# Reading a nanobody interface one mutation at a time: the FlgD/Vpr Ig-like domain-containing protein

The target is a bacterial FlgD/Vpr Ig-like domain-containing protein, and the binder is a nanobody.

Target sequence: MMKPITALLFLMVLFAGCTSSSYPFDQVDTEFTFTYDLPENGVVNVVVLNCYMKNVRTLLTNNYQTAGNYSLTWNLRDEDGKRVPDGLYYIRIILEGNIIDTKLYEVY

Starting nanobody sequence: QVQLVESGGGLVQVGGSLRLSCVVSGSVSFNGLVGWYRQAPGKRREMVADIFFNGNADYAGSVKGRFTISRDNAKKTSYLQMNNVKPEDTGVYYCRLLPSSSYWGQGTQVTVSS

Modelled complex:
Amino acid sequence: MMKPITALLFLMVLFAGCTSSSYPFDQVDTEFTFTYDLPENGVVNVVVLNCYMKNVRTLLTNNYQTAGNYSLTWNLRDEDGKRVPDGLYYIRIILEGNIIDTKLYEVY
Amino acid sequence: QVQLVESGGGLVQVGGSLRLSCVVSGSVSFNGLVGWYRQAPGKRREMVADIFFNGNADYAGSVKGRFTISRDNAKKTSYLQMNNVKPEDTGVYYCRLLPSSSYWGQGTQVTVSS
Repeated sequence: MMKPITALLFLMVLFAGCTSSSYPFDQVDTEFTFTYDLPENGVVNVVVLNCYMKNVRTLLTNNYQTAGNYSLTWNLRDEDGKRVPDGLYYIRIILEGNIIDTKLYEVY
Repeated sequence: QVQLVESGGGLVQVGGSLRLSCVVSGSVSFNGLVGWYRQAPGKRREMVADIFFNGNADYAGSVKGRFTISRDNAKKTSYLQMNNVKPEDTGVYYCRLLPSSSYWGQGTQVTVSS
């Protein structure tokens, strides 16, 4: 059984990269819209990752799009329809298997 | 003031190795995503690799197995180890930090010669 002080320090280290510590992030508390630019035509995937790089939601799956500007919404819910825990989330824009941009939002 | 400074670029022969460094200084959280991007002449800037605070990393397909990204969170530093370099790896390499807004370094030139 770990001593209380050791357990507290371990817990703080585990969550250090998953919550805002001191610097403001783009914060969302409800469904929101973001935009992305495609520099060329191709098959697009848009995924939401948690701070451990785990996929919590896929917003677009193998969707062909032409070059241009697009918008999407995320309702702050995972694949099971549950609201994700508060913390930092990364939205990756993937064109033909290549990550072309990543956006960061804090859910609170 | 937040500053990202890349170093370690230069001339390297095909098949050779280089290690790039990105040191982050100033009043900024180093909790976010660190990324390395590159831009060759006449081409768009492209993602090379990025790394989450916990050390989980992703790579562009063109560098997977040859490049390794790492970070030292205590030193606010990221490294890009480039092995078995190819002519297409030539370009200016930039580091990026994603807290609430993207911070970019000024870049370091890597030139691969045959």

Every structure and outcome below is a computer prediction, and none has been tested in the laboratory.

## Trial 1: L98Y

**Problem:** The starting nanobody is the first template. Position 98 lies in CDR3 and holds leucine, a mid-sized greasy side chain. What happens when L98Y puts a larger aromatic ring with a hydroxyl group there?

**Solution:** The mutation is expected to hurt binding, so the template stays as it is. The template's L98 packs against T102 and L104 of the target, while Y98 keeps only T102. The whole pose also shifts: binder R44 gains contacts with target L95, but binder L33 loses T102 and F52 loses M53. A likely reason is that the bulkier, more polar tyrosine is a poorer partner for greasy L104.

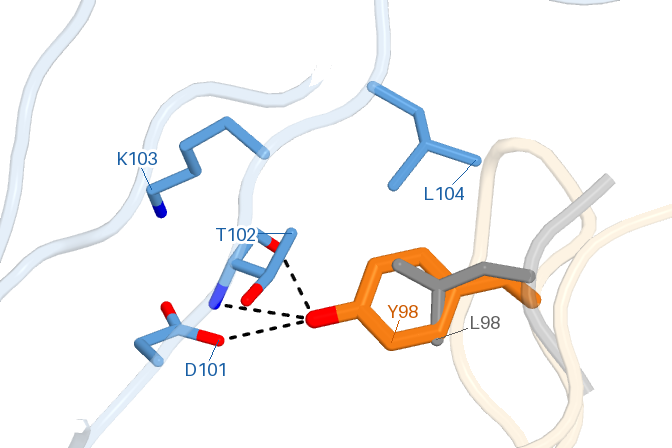
Close-up of L98Y, with the old side chain in gray, the new one in orange and target residues D101, T102, K103 and L104 in blue. Here and below, any dashes link polar atoms that lie close in one sampled model; the text goes by what most predictions agree on, which may be fewer bonds.

## Trial 2: D50G, L98I, S100D

**Problem:** Three mutations now go into the same template. D50G removes a charged side chain from CDR2, L98I changes the shape of a greasy one in CDR3, and S100D adds a negative charge further along CDR3. Can the interface absorb all three?

**Solution:** Together they are expected to hurt badly, and the template is kept. In the template, D50 forms a salt bridge with target R92, L98 packs on T102 and L104, and S100 hydrogen-bonds to the backbone of P24 while touching F25. The variant's pose is too uncertain to say what replaces these contacts. Glycine has no side chain to pair with R92, which probably contributes, but the three effects cannot be separated.

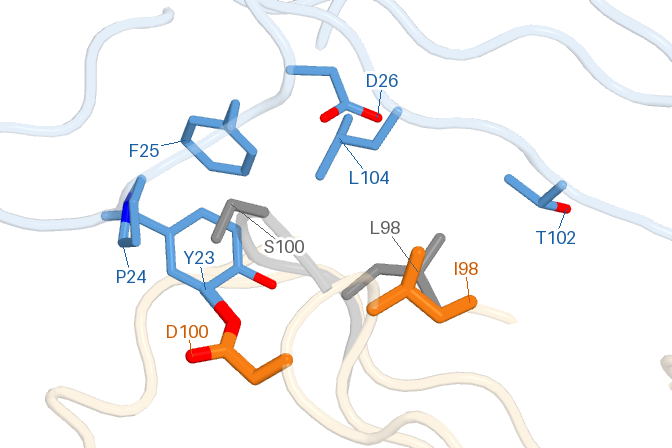
Close-up of L98I and S100D, with target residues Y23, P24, F25, D26, T102 and L104.

## Trial 3: N56I

**Problem:** N56 is a polar residue in CDR2. N56I replaces it with a branched, purely greasy side chain. Is the polar group worth more than the added hydrophobic surface?

**Solution:** This mutation is expected to help, and N56I joins the template. The template's N56 hydrogen-bonds to the backbone of target Y52 and packs on M53. I56 gives up the hydrogen bond but packs on both residues. Greasy isoleucine plausibly suits the side chain of M53 and the ring of Y52. The pose shifts too, with binder R44 gaining E40 and L95 while other contacts are lost, so the gain may not all arise at position 56.

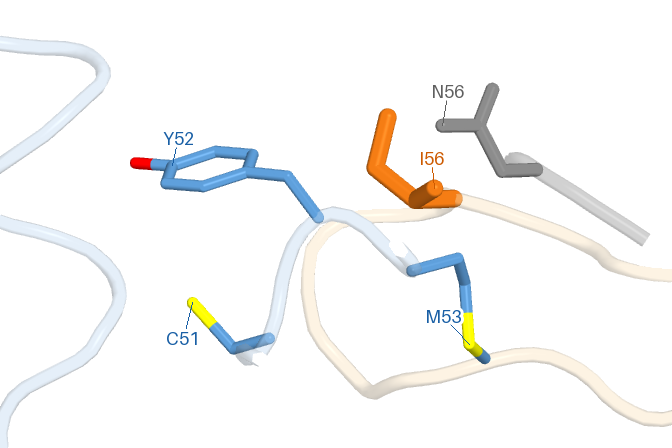
Close-up of N56I, with target residues C51, Y52 and M53.

## Trial 4: D50E, D58N, R96T

**Problem:** The template now carries I56. D50E keeps a negative charge in CDR2 but lengthens the side chain, D58N removes a nearby charge, and R96T swaps a long positive side chain in CDR3 for a short neutral one. How much does the exact charge pattern matter?

**Solution:** The trio is expected to hurt a great deal, and the template does not change. There, D50 and D58 both form salt bridges with target R92, and D58 also packs on M53. R96 pairs with D101 and hydrogen-bonds to the backbone of T102. No reliable pose emerges for the variant. Neither N58 nor T96 can form a salt bridge, which may explain much of the loss, though D50E could share the blame.

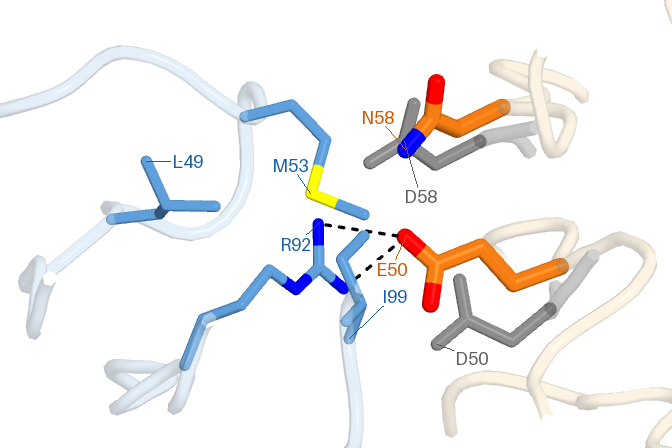
Close-up of D58N and D50E, with target residues L49, M53, R92 and I99.

## Trial 5: S29I, D50L, I56Y

**Problem:** S29I makes CDR1 greasier, D50L trades a CDR2 charge for a hydrophobic side chain, and I56Y puts an aromatic ring where isoleucine sits. Does more hydrophobic and aromatic character help?

**Solution:** As a set, these mutations are expected to hurt severely, so the template stands. Its S29 packs on target Y23, its D50 is bridged to R92, and its I56 packs on Y52 and M53. The variant's placement is too unsure to compare contact by contact. Leucine cannot balance the positive charge of R92, a probable factor, but the trial does not isolate it.

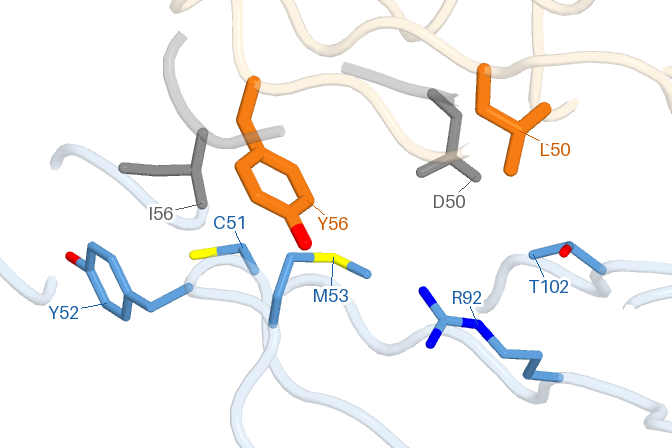
Close-up of I56Y and D50L, with target residues C51, Y52, M53, R92 and T102.

## Trial 6: L33F, N54F, I56V

**Problem:** L33F enlarges a greasy residue in CDR1, N54F turns a polar CDR2 residue aromatic, and I56V trims the isoleucine slightly. Which contacts survive?

**Solution:** The combination is expected to hurt strongly and is not carried forward. Two positions look much the same: F33 still packs on target Y90, as L33 does, and V56 still packs on Y52 and M53. Position 54 differs. The template's N54 hydrogen-bonds to the backbone of C51, whereas F54 finds no lasting partner. Phenylalanine's side chain cannot make that hydrogen bond, so its loss may matter, but the other two mutations are not cleared.

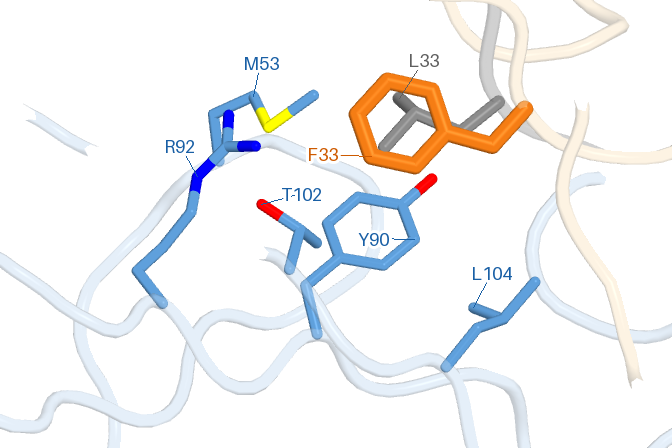
Close-up of L33F, with target residues M53, Y90, R92, T102 and L104.

## Trial 7: R96K

**Problem:** R96K, in CDR3, exchanges one positively charged side chain for another. Is the charge alone enough?

**Solution:** Apparently not quite: the mutation is expected to hurt, and R96 stays in the template. Yet the listed contacts are identical. Both R96 and K96 form a salt bridge with target D101 and hydrogen-bond to the backbone of T102. The contacts therefore do not explain the result. Arginine's broader charged group may simply suit the site better.

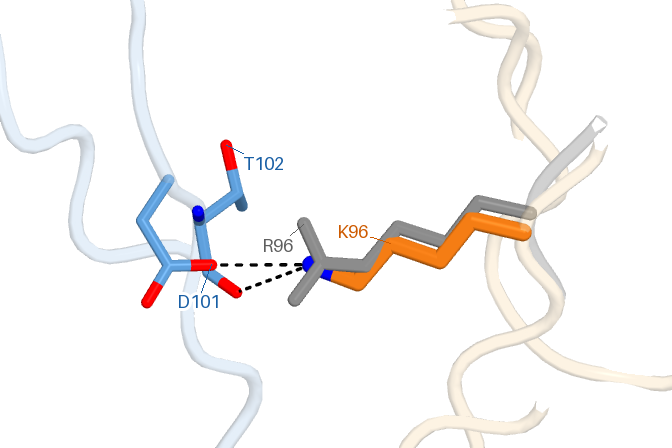
Close-up of R96K, with target residues D101 and T102.

## Trial 8: N54A, L98V, S100N

**Problem:** N54A cuts a polar CDR2 side chain down to a methyl group. In CDR3, L98V shortens a greasy residue and S100N enlarges a polar one. Can smaller side chains do the same work?

**Solution:** This set is expected to hurt badly, leaving the template in place. A54 loses N54's hydrogen bond to the backbone of target C51. V98 makes only faint contact with T102, K103 and L104, where L98 packs properly. N100 moves from F25 to D26, which it both touches and hydrogen-bonds. Valine is smaller than leucine, which fits the weaker contact at 98, but the penalty belongs to the set as a whole.

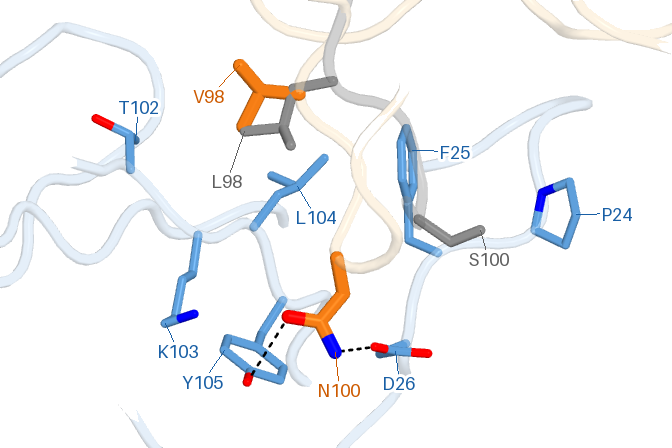
Close-up of S100N and L98V, with target residues P24, F25, D26, T102, K103, L104 and Y105.

## Trial 9: D50L, F52M, A57L

**Problem:** All three mutations fall in CDR2. D50L removes a charge, F52M replaces an aromatic ring with a flexible greasy chain, and A57L enlarges a small residue. Does a greasier loop sit better on the target?

**Solution:** It is expected to do far worse, and the template holds. There, D50 has its salt bridge with target R92, F52 packs on C51, L88 and Y90, and A57 only grazes M53. The variant yields no trustworthy pose. Losing the charge opposite R92 again offers a reasonable explanation, though F52M and A57L may also contribute.

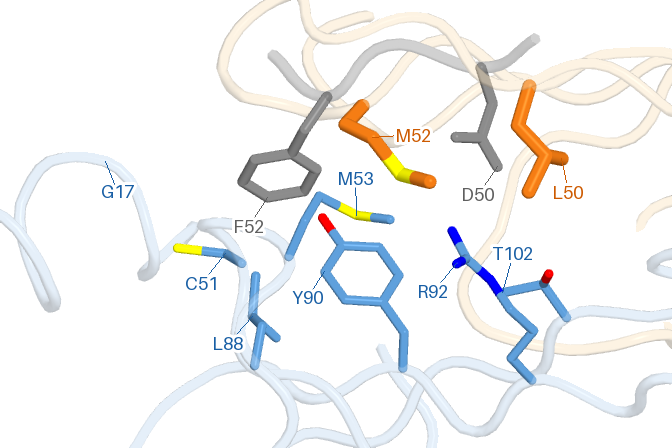
Close-up of F52M and D50L, with target residues G17, C51, M53, L88, Y90, R92 and T102.

## Trial 10: S100T

**Problem:** S100T, in CDR3, keeps the hydroxyl group and adds a methyl. Does this small addition matter?

**Solution:** Little or no change is expected, so the template keeps S100. Its S100 packs on target F25, while T100 instead hydrogen-bonds to the backbone of P24. The two residues are chemically similar, and one modest contact seems to stand in for the other.

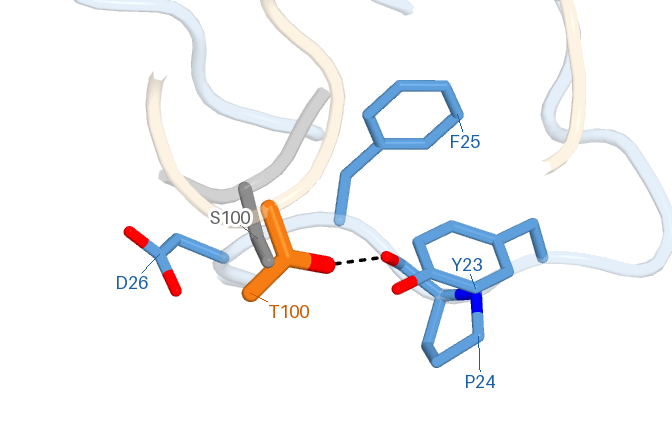
Close-up of S100T, with target residues Y23, P24, F25 and D26.

## Trial 11: A57M, D58Q, S100F

**Problem:** A57M lengthens a small CDR2 residue, D58Q makes its neighbor neutral while keeping it polar, and S100F brings a large ring into CDR3. Do the new side chains pay their way?

**Solution:** The three together are expected to hurt sharply, and none is adopted. M57 makes no stable contact with the target. Q58 still packs on M53 but loses D58's salt bridge with R92, and F100 packs on Y23 rather than F25. Glutamine carries no charge to offer R92, a likely part of the cost, although the other mutations could add to it.

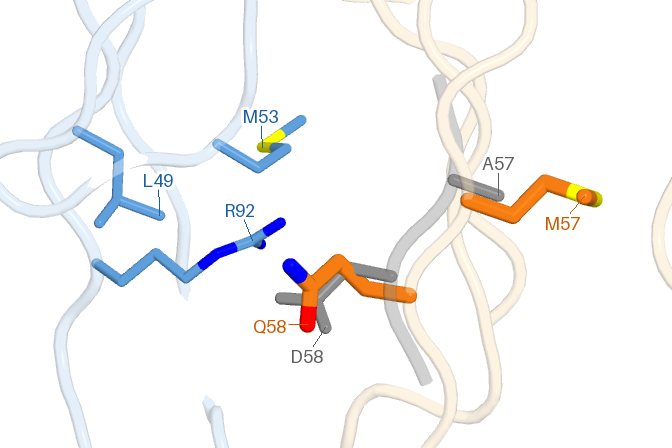
Close-up of D58Q and A57M, with target residues L49, M53 and R92.

## Trial 12: S100P

**Problem:** S100P swaps a small polar CDR3 residue for a rigid, greasy one. Will the loop tolerate it?

**Solution:** It seems to: the mutation is expected to be roughly neutral, and the template is unchanged. S100 packs on target F25, and P100 packs on both F25 and Y23. Proline's greasy ring can plausibly rest against aromatic neighbors, but the extra contact brings no visible gain.

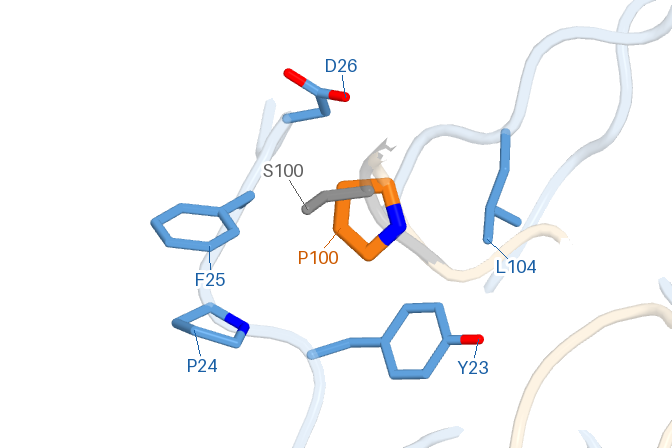
Close-up of S100P, with target residues Y23, P24, F25, D26 and L104.

## Trial 13: S29N, L33F, P99K

**Problem:** S29N and L33F enlarge two CDR1 residues, while P99K puts a long positive chain in CDR3 where proline sits. What does the interface make of them?

**Solution:** The group is expected to hurt, so the template remains. N29 still packs on target Y23, and F33 keeps Y90 and adds M53. The weakening shows at position 99: P99 packs on F25, but K99 only brushes Y23, F25 and L104. A charged lysine is probably less at ease than proline beside these greasy and aromatic side chains, though the trial does not test it alone.

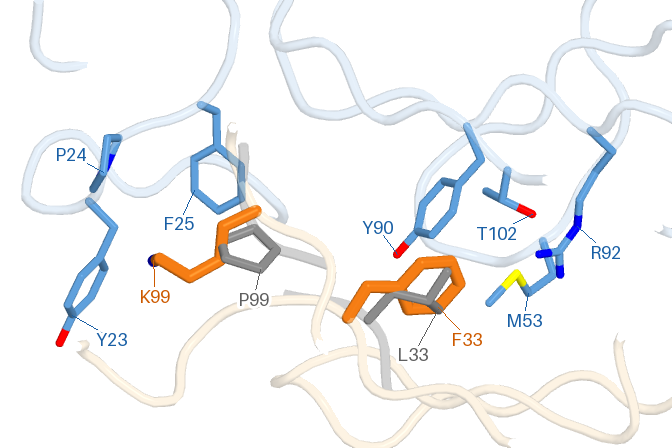
Close-up of L33F and P99K, with target residues Y23, P24, F25, M53, Y90, R92 and T102.

## Trial 14: F52L, N54Q, P99L

**Problem:** F52L replaces a CDR2 ring with a smaller greasy side chain, N54Q lengthens a polar CDR2 residue, and P99L gives CDR3 a more flexible greasy one. Each keeps the broad character of the original. Is that enough?

**Solution:** The set is expected to help, and all three mutations enter the template. L52 keeps target C51 and Y90 and exchanges L88 for M53. Q54 preserves the hydrogen bond to the backbone of C51. L99 holds on to F25 and adds P24. The greasy positions stay greasy and the polar one stays polar, which probably favors the set, but how the gain divides among the three is unknown.

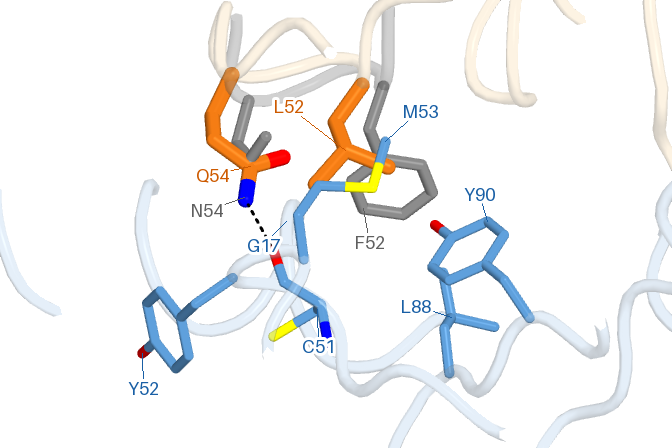
Close-up of F52L and N54Q, with target residues G17, C51, Y52, M53, L88 and Y90.

## Trial 15: S100G

**Problem:** In the updated template, S100G removes the CDR3 side chain altogether. How much does it contribute?

**Solution:** Not much, it appears: the outcome is expected to be about level, and the template keeps S100. This is surprising, because S100 makes two hydrogen bonds with target P24, one through its own backbone and one from its side chain to P24's backbone, and also packs on F25. G100 merely skims F25 and D26. The contacts alone do not explain why so little changes.

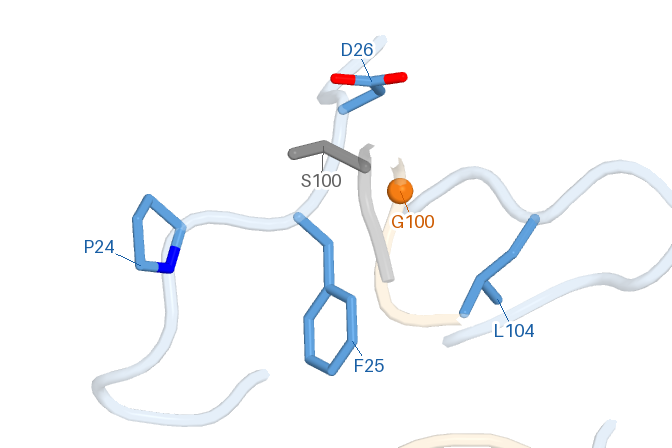
Close-up of S100G, with target residues P24, F25, D26 and L104.

## Trial 16: Q54Y, D58P, R96Y

**Problem:** Q54Y puts a ring in place of a polar CDR2 chain, D58P swaps a charge for a rigid residue, and R96Y replaces a positive CDR3 side chain with an aromatic one. Can aromatic and rigid groups take over?

**Solution:** They are expected to hurt heavily, and the template stays. It has Q54 hydrogen-bonded to the backbone of target C51, D58 bridged to R92 and packed on M53, and R96 paired with D101 and hydrogen-bonded to the backbone of T102. The variant's pose cannot be relied on. Neither P58 nor Y96 can form a salt bridge, a probable cause, with Q54Y's share unknown.

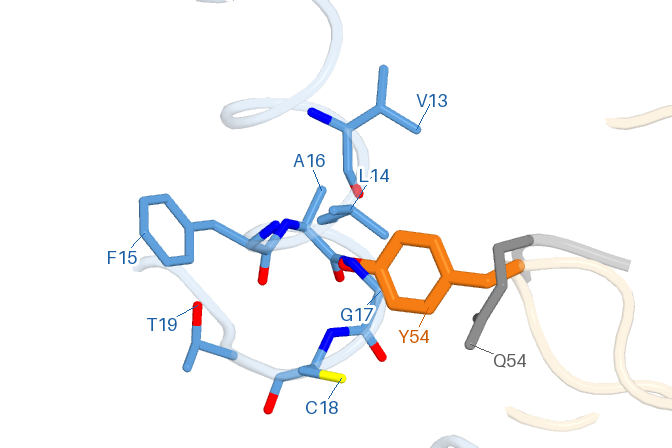
Close-up of Q54Y, with the variant laid onto the earlier design's pose and target residues V13, L14, F15, A16, G17, C18 and T19.

## The final design

The best design is the template from trial 14, carrying F52L, N54Q, N56I and P99L. It is predicted to be a far better binder than the starting nanobody.

Final nanobody sequence: QVQLVESGGGLVQVGGSLRLSCVVSGSVSFNGLVGWYRQAPGKRREMVADILFQGIADYAGSVKGRFTISRDNAKKTSYLQMNNVKPEDTGVYYCRLLLSSSYWGQGTQVTVSS

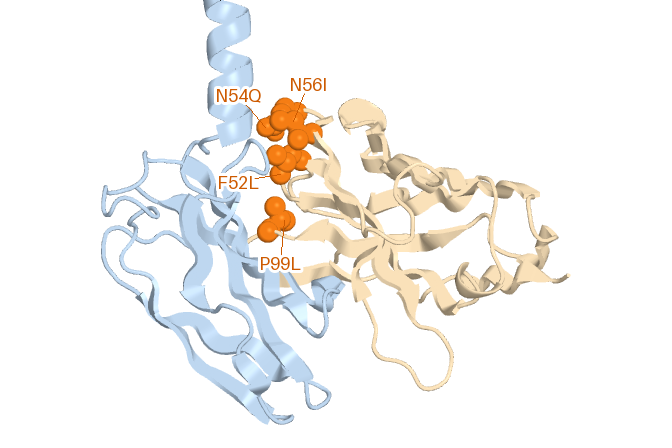
The whole final complex, with the target in pale blue, the binder in pale orange and the side chains that differ from the start as orange spheres.

## What this target wants from a binder

The predictions favor keeping the charges matched. Binder D50 and D58 face target R92, and R96 faces D101. Every trial that changes D50 or D58 is expected to fare far worse, but always alongside other mutations, so neither aspartate is proven essential. At 96, even lysine is expected to hurt on its own.

Greasy side chains suit positions 52, 56 and 99, which lie near C51, M53 and Y90, near Y52 and M53, and near P24 and F25. Isoleucine at 56 has the clearest support, since it was tried alone. Leucine at 52 and 99 arrived as part of a successful set. Leucine also looks best at 98: tyrosine alone is expected to hurt, and isoleucine and valine appear only in failing sets.

Position 54 favors a polar side chain that reaches the backbone of C51. Asparagine and glutamine both do so, while phenylalanine, alanine and tyrosine all occur in sets expected to do badly. Position 100 is forgiving: threonine, proline and glycine each change little, though aspartate, asparagine and phenylalanine there are tested only in poor combinations.

The things to avoid, then, are neutralizing the charged positions, placing a charge at 99, and assuming that a larger or greasier side chain is always better.